# Nanobody substitutions against a thioredoxin family protein

The target is a thioredoxin family protein from Planctomycetota.

Target sequence: MIGWTASLIIQVAFLSSFNSSYQKAFDQAEKEGKPLLVLVGADWCPGCRTMKDEKIPELERDGGLEQVVFATVNTDEKPELSKRLLRGNSIPQLVLFVHNGESWRRFQLTGVHEPGSIRQFIRKQVARARAGSDESSESDDGT

Starting nanobody, numbered sequentially along the chain: DVQLQASGGGSVQAGGSLRLSCVASQNISSFSLVGWYRQVPGSQRERVALILLGVADYAGSVEGRFTISRDNAKNSIYLQMNNLKPEDSAVYYCRAGRGRDYWGQGTQVTVSS

Computed backbone of the complex, before any changes:
């Protein structure tokens, strides 16, 4: 009984390998009502490997990915999708898509970042996206 | 209650081109997602092309031949289909969404050899 925990079934192996799953990750994010976090990079890129193999897995172990759906996109396998996801020509980049109840919003983070910085980026942009539906209600004028 | 009206289908010889159009009944500038899907009888509906916030992605079988676009001023979504093949024959459905999905009624594309 010791080898069967829910966390073992959802092992990172599926998260770390699936560039072809961008559309599936988006479908899952929609279905679950979660933001979509995409790491864009290449296998030859040392910073991309650091993000994919060290920083993102560490963030996941700390629970920092529980509130998102995560996907990777490989620039060599999907060059046109990558070109549209990237802003500028440096890699790696993290792209965060957040639905605020009315529409999707997009946010970007370039370079290698520590798990704590990535967590803060996610939390800040989710909060910003929710606040962006500014419902300035006219105060009732009491007449 | 957004309604999508797809058009532009028809019959064409292999190697030909078609442009599908999808007109929304309401302003779609707030729709972060638009797409085109297709279905042949007896198969599941498959994703052909999808734009999420300006990020287009394509099925491998149509990459380089098909181009999805949108024109927010005309509340329209397009699929330019070039170098058509018989295996592209299907009913094509447009999709638009933000939290809820809206689907067009479909337009038939038939490619003869």
């Amino acid at each position: 009984m010791i080898g069967w925990t829910a966390s073992l079934i959802i092992q990172v192996a599926f998260l770390s390998s699936f560039n072809s799953s961008y559309q599936k990750a988006f479908d899952q994010a929609e279905k679950e009502g979660k933001p979509l976090l995409v790491l864009v990079g290449a296998d030859w890129c040392p910073g991309c490997r650091t993000m994919k193999d060290e920083k993102i897995p560490e963030l996941e172990r700390d629970g920092g990915l529980e509130q998102v759906v995560f996907a990777t996109v490989n620039t060599d396998e999907k060059p046109e999708l990558s070109k549209r996801l990237l802003r500028g020509n440096s890699i790696p980049q993290l792209v965060l898509f957040v639905h605020n109840g009315e529409s999707w919003r997009r946010f970007q983070l370039t370079g290698v970042h520590e798990p704590g910085s990535i967590r803060q980026f996610i939390r800040k942009q989710v909060a910003r996206a929710r606040a962006g539906s500014d419902e300035s209600s006219e105060s009732d004028d009491g007449t | 209650d957004v309604q999508l009206q797809a058009s532009g289908g028809g019959s064409v010889q292999a190697g030909g081109s078609l442009r599908l159009s999808c007109v929304a009944s309401q302003n779609i500038s707030s729709f972060s997602l638009v797409g085109w899907y297709r279905q042949v009888p007896g198969s599941q509906r498959e994703r052909v092309a999808l734009i999420l916030l300006g990020v287009a992605d394509y099925a491998g079988s149509v990459e380089g031949r098909f181009t999805i676009s949108r024109d927010n001023a005309k509340n329209s979504i397009y699929l330019q289909m070039n170098n058509l093949k018989p295996e592209d024959s299907a009913v094509y459905y447009c999709r638009a969404g933000r939290g809820r999905d809206y689907w067009g009624q479909g337009t038939q594309v038939t490619v003869s050899s």

All structures and binding effects are computed rather than measured, and may be mistaken.

## 1. L33F and Y58K

Relative to the parent sequence, L33F with Y58K makes the predicted interaction weaker. Binder Leu33 rests against target Phe26, while binder Tyr58 grazes target Gln23, Lys78 and Arg84. The candidate cannot be placed reliably, but its lysine may be repelled by that basic patch.

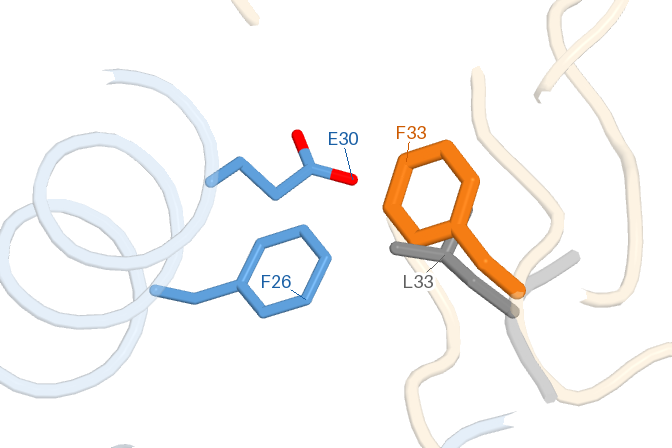
L33F near target Phe26 and Glu30, with the old side chain gray, the new one orange and target residues blue. Only one of the repeated predictions is pictured each time, with dashes for its possible hydrogen bonds; the text counts only contacts that most of the models share.

## 2. L53N and A56I

This candidate shows a computed loss in affinity. Binder Leu53 lies against target Phe97 and Trp104, and the backbone of binder Ala56 hydrogen-bonds to target Arg84. The new contacts are uncertain, though polar asparagine plausibly suits the aromatic surface less well than leucine.

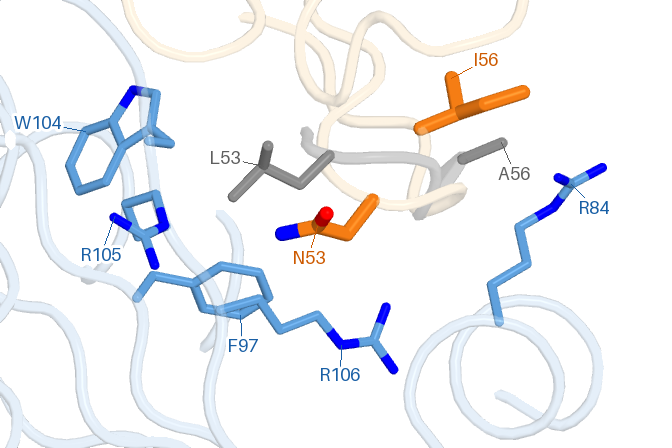
L53N and A56I with target Arg84, Phe97 and Trp104.

## 3. L52P and Y58V

L52P with Y58V is expected to leave binding about as is. Binder Pro52 retains leucine's contact with target Phe26 and adds packing and a backbone hydrogen bond to target Tyr22, which binder Val55 now also touches. Binder Val58 replaces tyrosine's faint contacts with a backbone hydrogen bond to target Lys78. These additions bring no evident benefit, and the parent sequence stays.

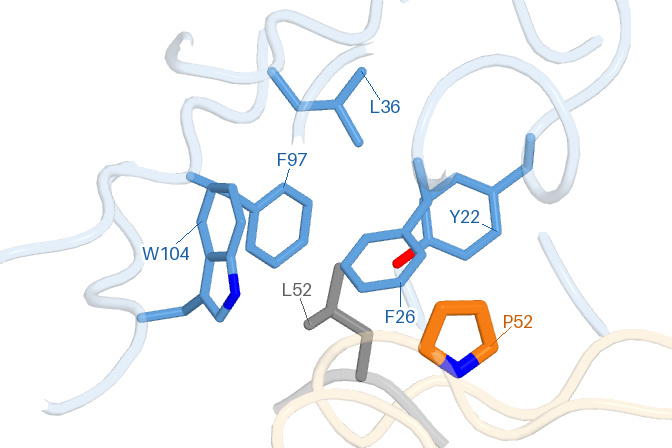
L52P with target Tyr22 and Phe26.

## 4. V55G and D57P

Were the binder to take on V55G and D57P, the predicted result would be weaker binding. Binder Val55 contacts target Arg84 and Leu85, and binder Asp57 contacts target Tyr22, Gln23 and Leu81. No dependable structure emerges; glycine may forfeit packing against these helices, and proline may distort CDR2.

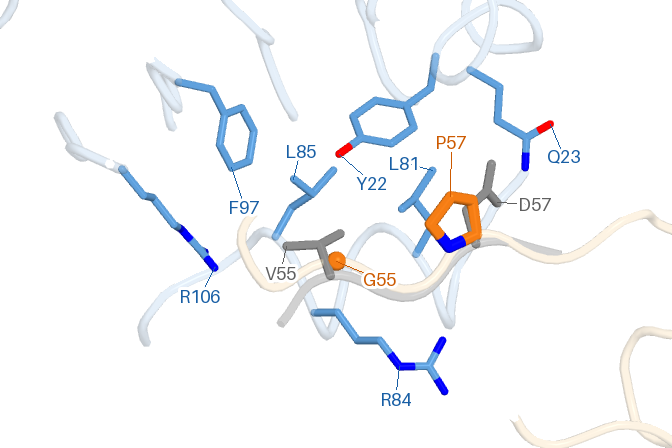
V55G and D57P overlaid on the parent's pose, near target Tyr22, Gln23, Arg84 and Leu85.

## 5. L33S and L52H

Compared with the parent sequence, L33S with L52H weakens the modelled interaction. Both binder leucines sit against target Phe26. More polar replacements may cover that ring poorly, although the candidate's placement is unresolved.

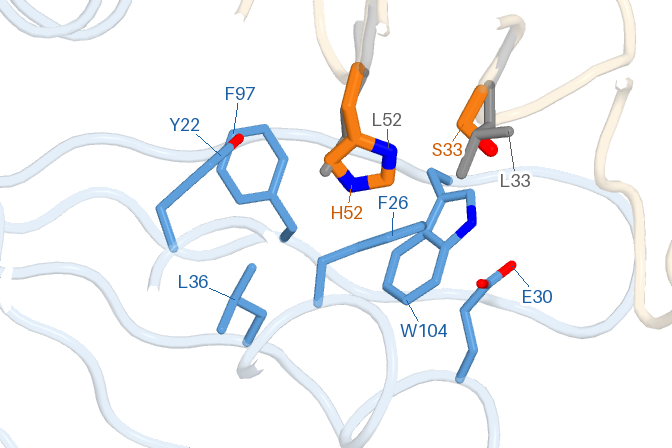
L33S and L52H overlaid on the parent's pose, around target Phe26.

## 6. L52W and G99N

This pair gives a predicted loss in affinity. Binder Leu52 meets target Phe26, whereas binder Gly99 only brushes target His99. Tryptophan may be too bulky here, but there is no trustworthy complex to confirm it.

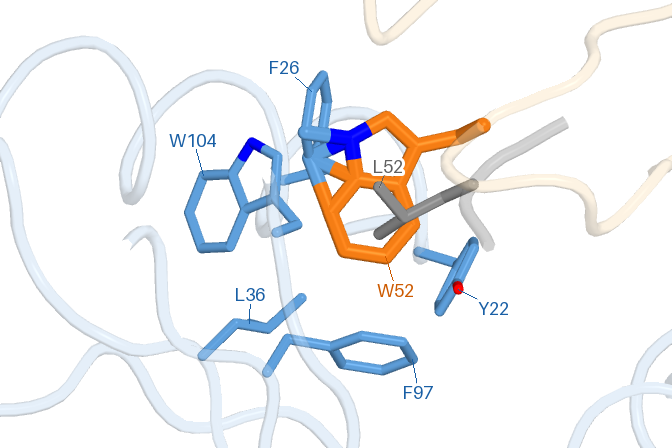
L52W with target Phe26, Phe97 and Trp104.

## 7. L33F and G54R

L33F with G54R is expected to weaken binding. Binder Leu33 touches target Phe26, binder Gly54 has no stable partner, and the new contacts are unknown. L33F also appears in candidate 1, but never alone, so the cause remains open.

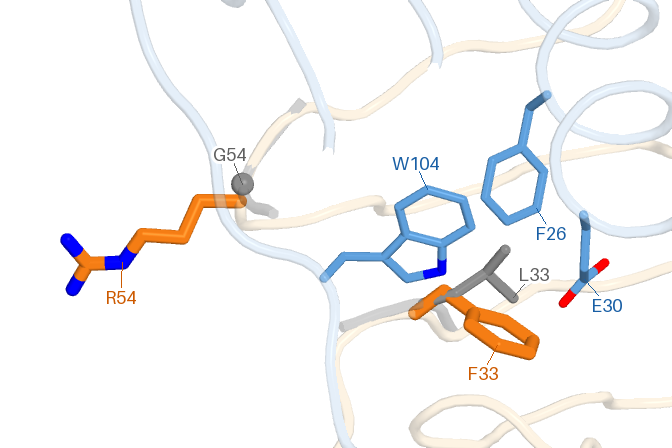
L33F and G54R with target Phe26, Glu30 and Trp104.

## 8. V55W and A56Q

Adopting V55W and A56Q would reduce predicted binding. Binder Val55 and Ala56 both lie against target Arg84. Larger side chains may crowd that helix and disturb the backbone hydrogen bond from position 56, although the new geometry is uncertain.

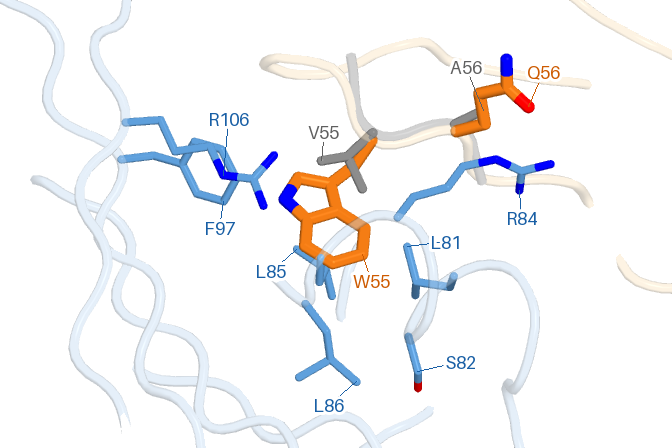
V55W and A56Q overlaid on the parent's pose, near target Arg84 and Leu85.

## 9. S32F and L52W

Relative to the parent sequence, S32F with L52W makes the computed interaction weaker, with no clear binding arrangement. Binder Ser32 hydrogen-bonds to target Trp104, and binder Leu52 contacts target Phe26. Either new ring could obstruct a close approach.

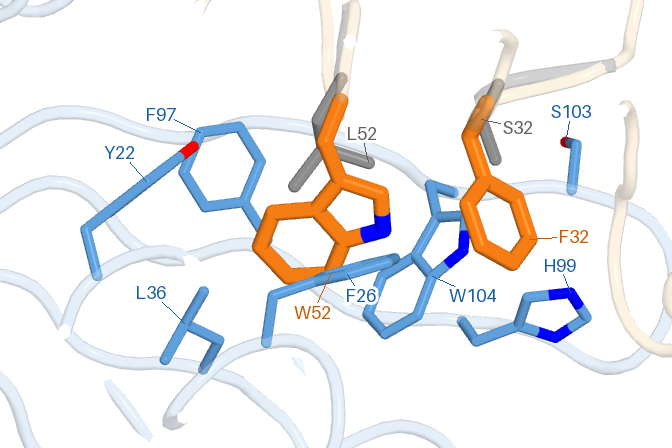
S32F and L52W overlaid on the parent's pose, near target Phe26 and Trp104.

## 10. L33Y and L53V

This candidate shows a large predicted gain in affinity and becomes the parent sequence. Binder Tyr33 meets target Trp104, whereas leucine met target Phe26. Binder Val53 keeps the contacts with target Phe97 and Trp104 and adds target Arg106. Compact valine may seat CDR2 better while tyrosine supplies aromatic packing, but their contributions cannot be separated.

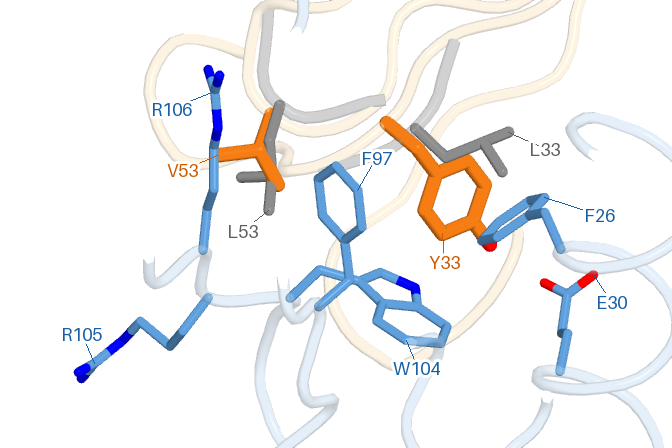
L33Y and L53V with target Phe26, Phe97, Trp104 and Arg106.

## 11. V53D and G99S

V53D with G99S is expected to weaken binding greatly. Binder Val53 nestles against target Phe97, Trp104 and Arg106, and binder Gly99 shares a backbone-to-backbone hydrogen bond with target Glu102. The candidate has no reliable placement, but burying a charge against aromatic rings may cost more than the nearby arginine repays.

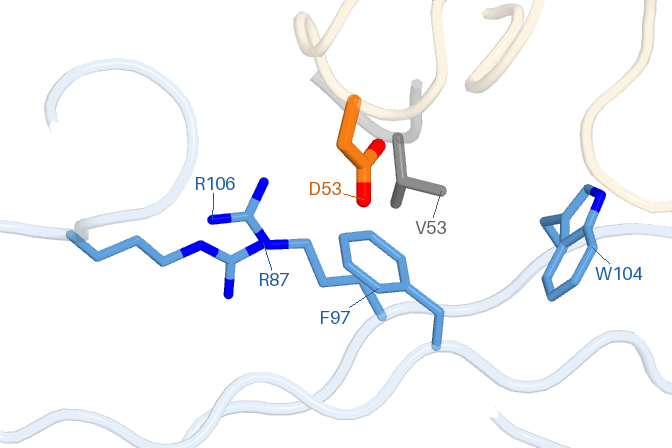
V53D with target Phe97, Trp104 and Arg106.

## 12. L50T and G99M

Were the binder to take on L50T and G99M, predicted binding would hardly change. Binder Thr50 trades leucine's packing with target Phe26 for a hydrogen bond to target Gln23. Binder Met99 loses the bond to target Glu102 and only skims target His99. The effects may offset each other, and neither substitution is kept.

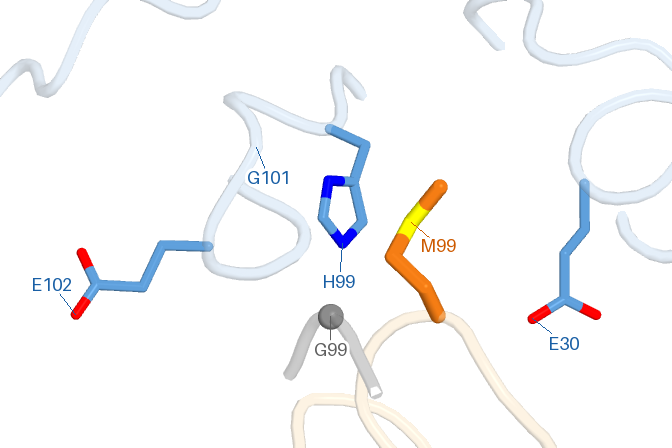
G99M with target His99 and Glu102.

## 13. V34M and D101W

Relative to the parent sequence, V34M with D101W makes the predicted interaction stronger, and both carry forward. Binder Asp101 sits near the likewise negative target Glu30. Tryptophan instead hydrogen-bonds to that glutamate and rests against it and target Trp104. Relief of repulsion is a likely contributor. Binder position 34 has no persistent contact before or after, though it could act indirectly.

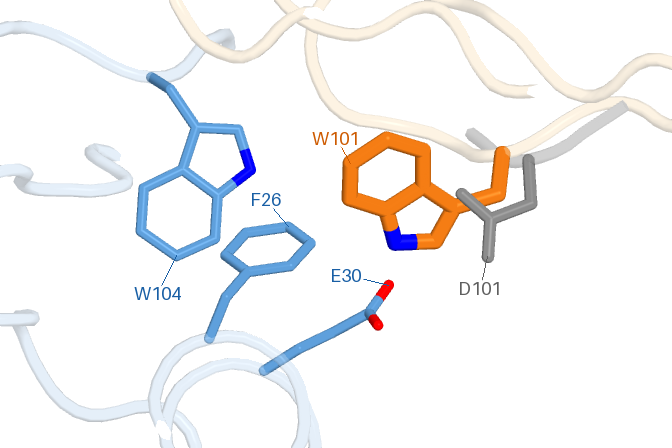
D101W with target Glu30 and Trp104.

## 14. I28V and A56L

This pair gives a computed loss in affinity. Binder Leu56 preserves alanine's packing and backbone hydrogen bond with target Arg84, and neither residue at binder position 28 steadily engages the target. The contacts do not explain the loss.

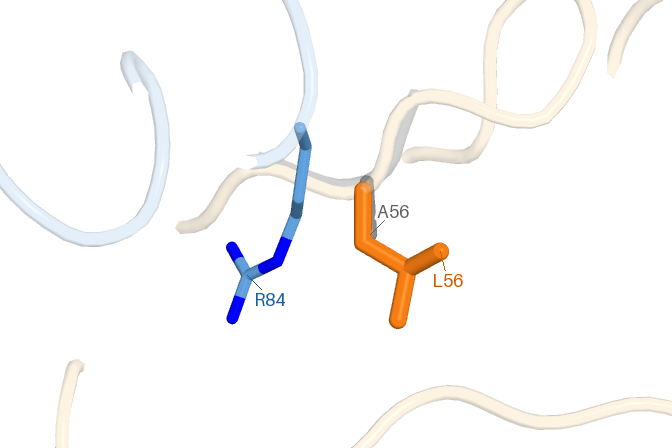
A56L with target Arg84.

## 15. Y33H and Y58E

Y33H with Y58E is expected to weaken binding sharply. In the current parent sequence, binder Tyr33 lies against target Phe26, and the backbone of binder Tyr58 hydrogen-bonds to target Gln23. The new contacts are unresolved; histidine may offer too little nonpolar surface, or the added charge may be unfavorable.

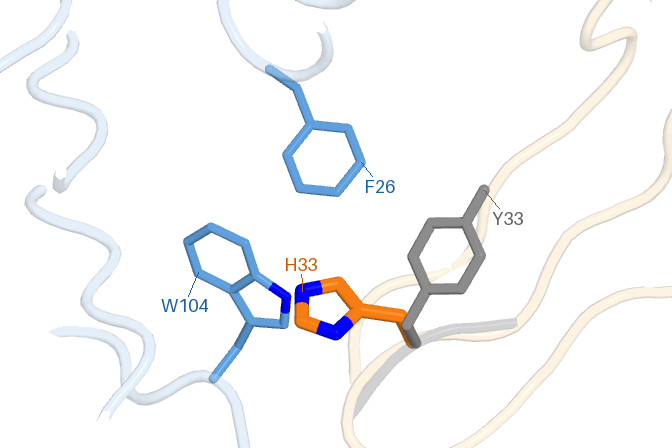
Y33H overlaid on the parent's pose, near target Phe26 and Trp104.

## 16. V53L and A56P

Adopting V53L and A56P would bring a large predicted loss of binding, with no dependable structure. Restoring leucine may undo the fit of binder Val53 against target Phe97, Trp104 and Arg106. Equally, proline may reshape the backbone through which binder Ala56 bonds to target Arg84.

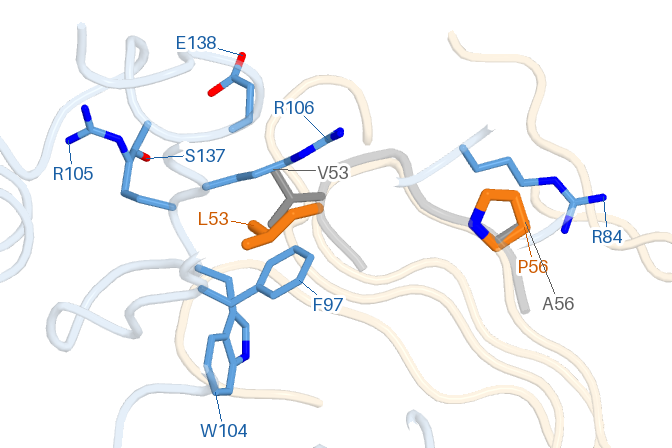
V53L and A56P overlaid on the parent's pose, near target Arg84, Phe97, Trp104 and Arg106.

## 17. G97L and W101S

Relative to the parent sequence, G97L with W101S makes the modelled interaction much stronger, and both carry forward. Binder Leu97 lightly touches target Phe26, Glu30 and Trp104, where glycine had no lasting contact. Binder Ser101 gives up tryptophan's interactions with target Glu30 and Trp104. Contacts alone do not explain so large a gain. Serine, like tryptophan, avoids the original repulsion, and it may leave room for leucine.

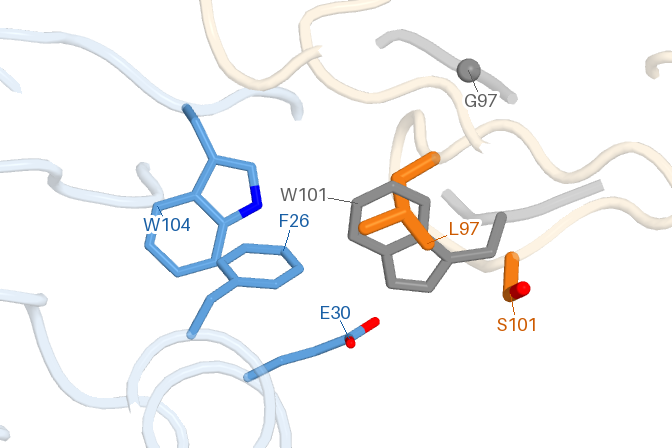
G97L and W101S with target Phe26, Glu30 and Trp104.

## 18. S32H and Y58F

This candidate shows a large predicted loss in affinity and cannot be positioned reliably. Binder Ser32 fits against target Ser103 and Trp104, hydrogen-bonding to the latter's backbone, and histidine may be too large to do so. Binder Tyr58 bonds to target Gln23 through its backbone, which phenylalanine could retain, but an effect of Y58F cannot be excluded.

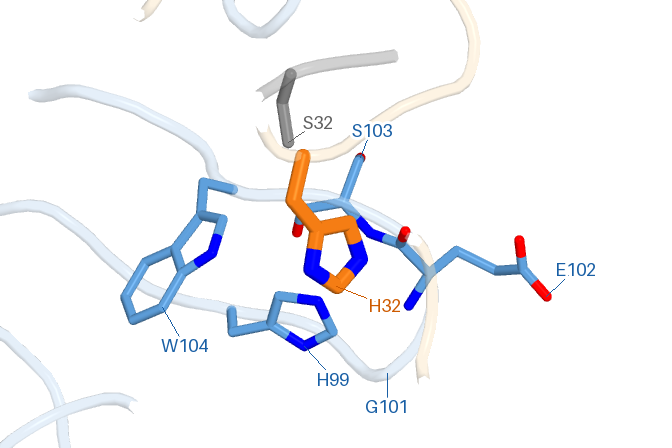
S32H overlaid on the parent's pose, near target Ser103 and Trp104.

## Final design and predicted preferences

Candidate 17 is the best design, with far stronger predicted binding than the start. It carries L33Y, V34M, L53V, G97L and D101S.

Final sequence: DVQLQASGGGSVQAGGSLRLSCVASQNISSFSYMGWYRQVPGSQRERVALILVGVADYAGSVEGRFTISRDNAKNSIYLQMNNLKPEDSAVYYCRALRGRSYWGQGTQVTVSS

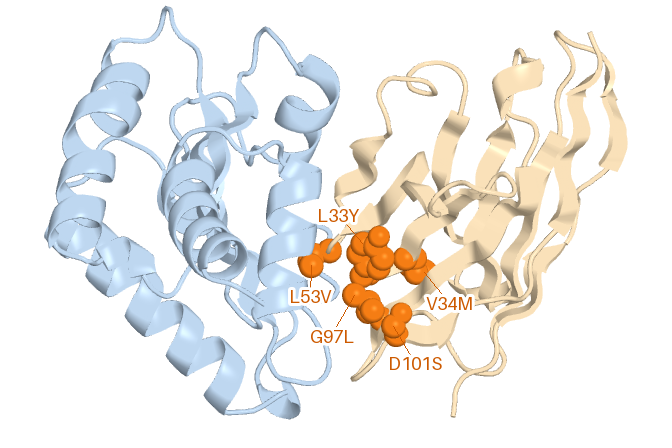
The final complex, with the target pale blue, the binder pale orange and side chains that differ from the start as orange spheres.

The predictions favor largely nonpolar coverage of target Phe26, Phe97 and Trp104, supplied by an aromatic Tyr33 and aliphatic Leu52 and Val53 on the binder. Beside this patch, they favor a small, hydrogen-bonding binder Ser32 at target Trp104, and compact binder Val55 and Ala56 against target Arg84.

Polar contacts complete the modelled interface. Binder Asp57 and the backbone of Tyr58 bond to target Gln23, and binder Gly99 pairs with the backbone of target Glu102. Binder Arg47 and Arg95, never varied, form salt bridges with target Asp27 and Glu30, respectively. Near that glutamate, the preferred binder combination is Leu97 with a small, uncharged Ser101.

Because every candidate pairs two substitutions, single-position preferences remain inferences. With that limit, the predictions favor avoiding bulkier residues at binder positions 32, 52, 55 and 56, polar or charged residues at 53, and a negative charge at 101.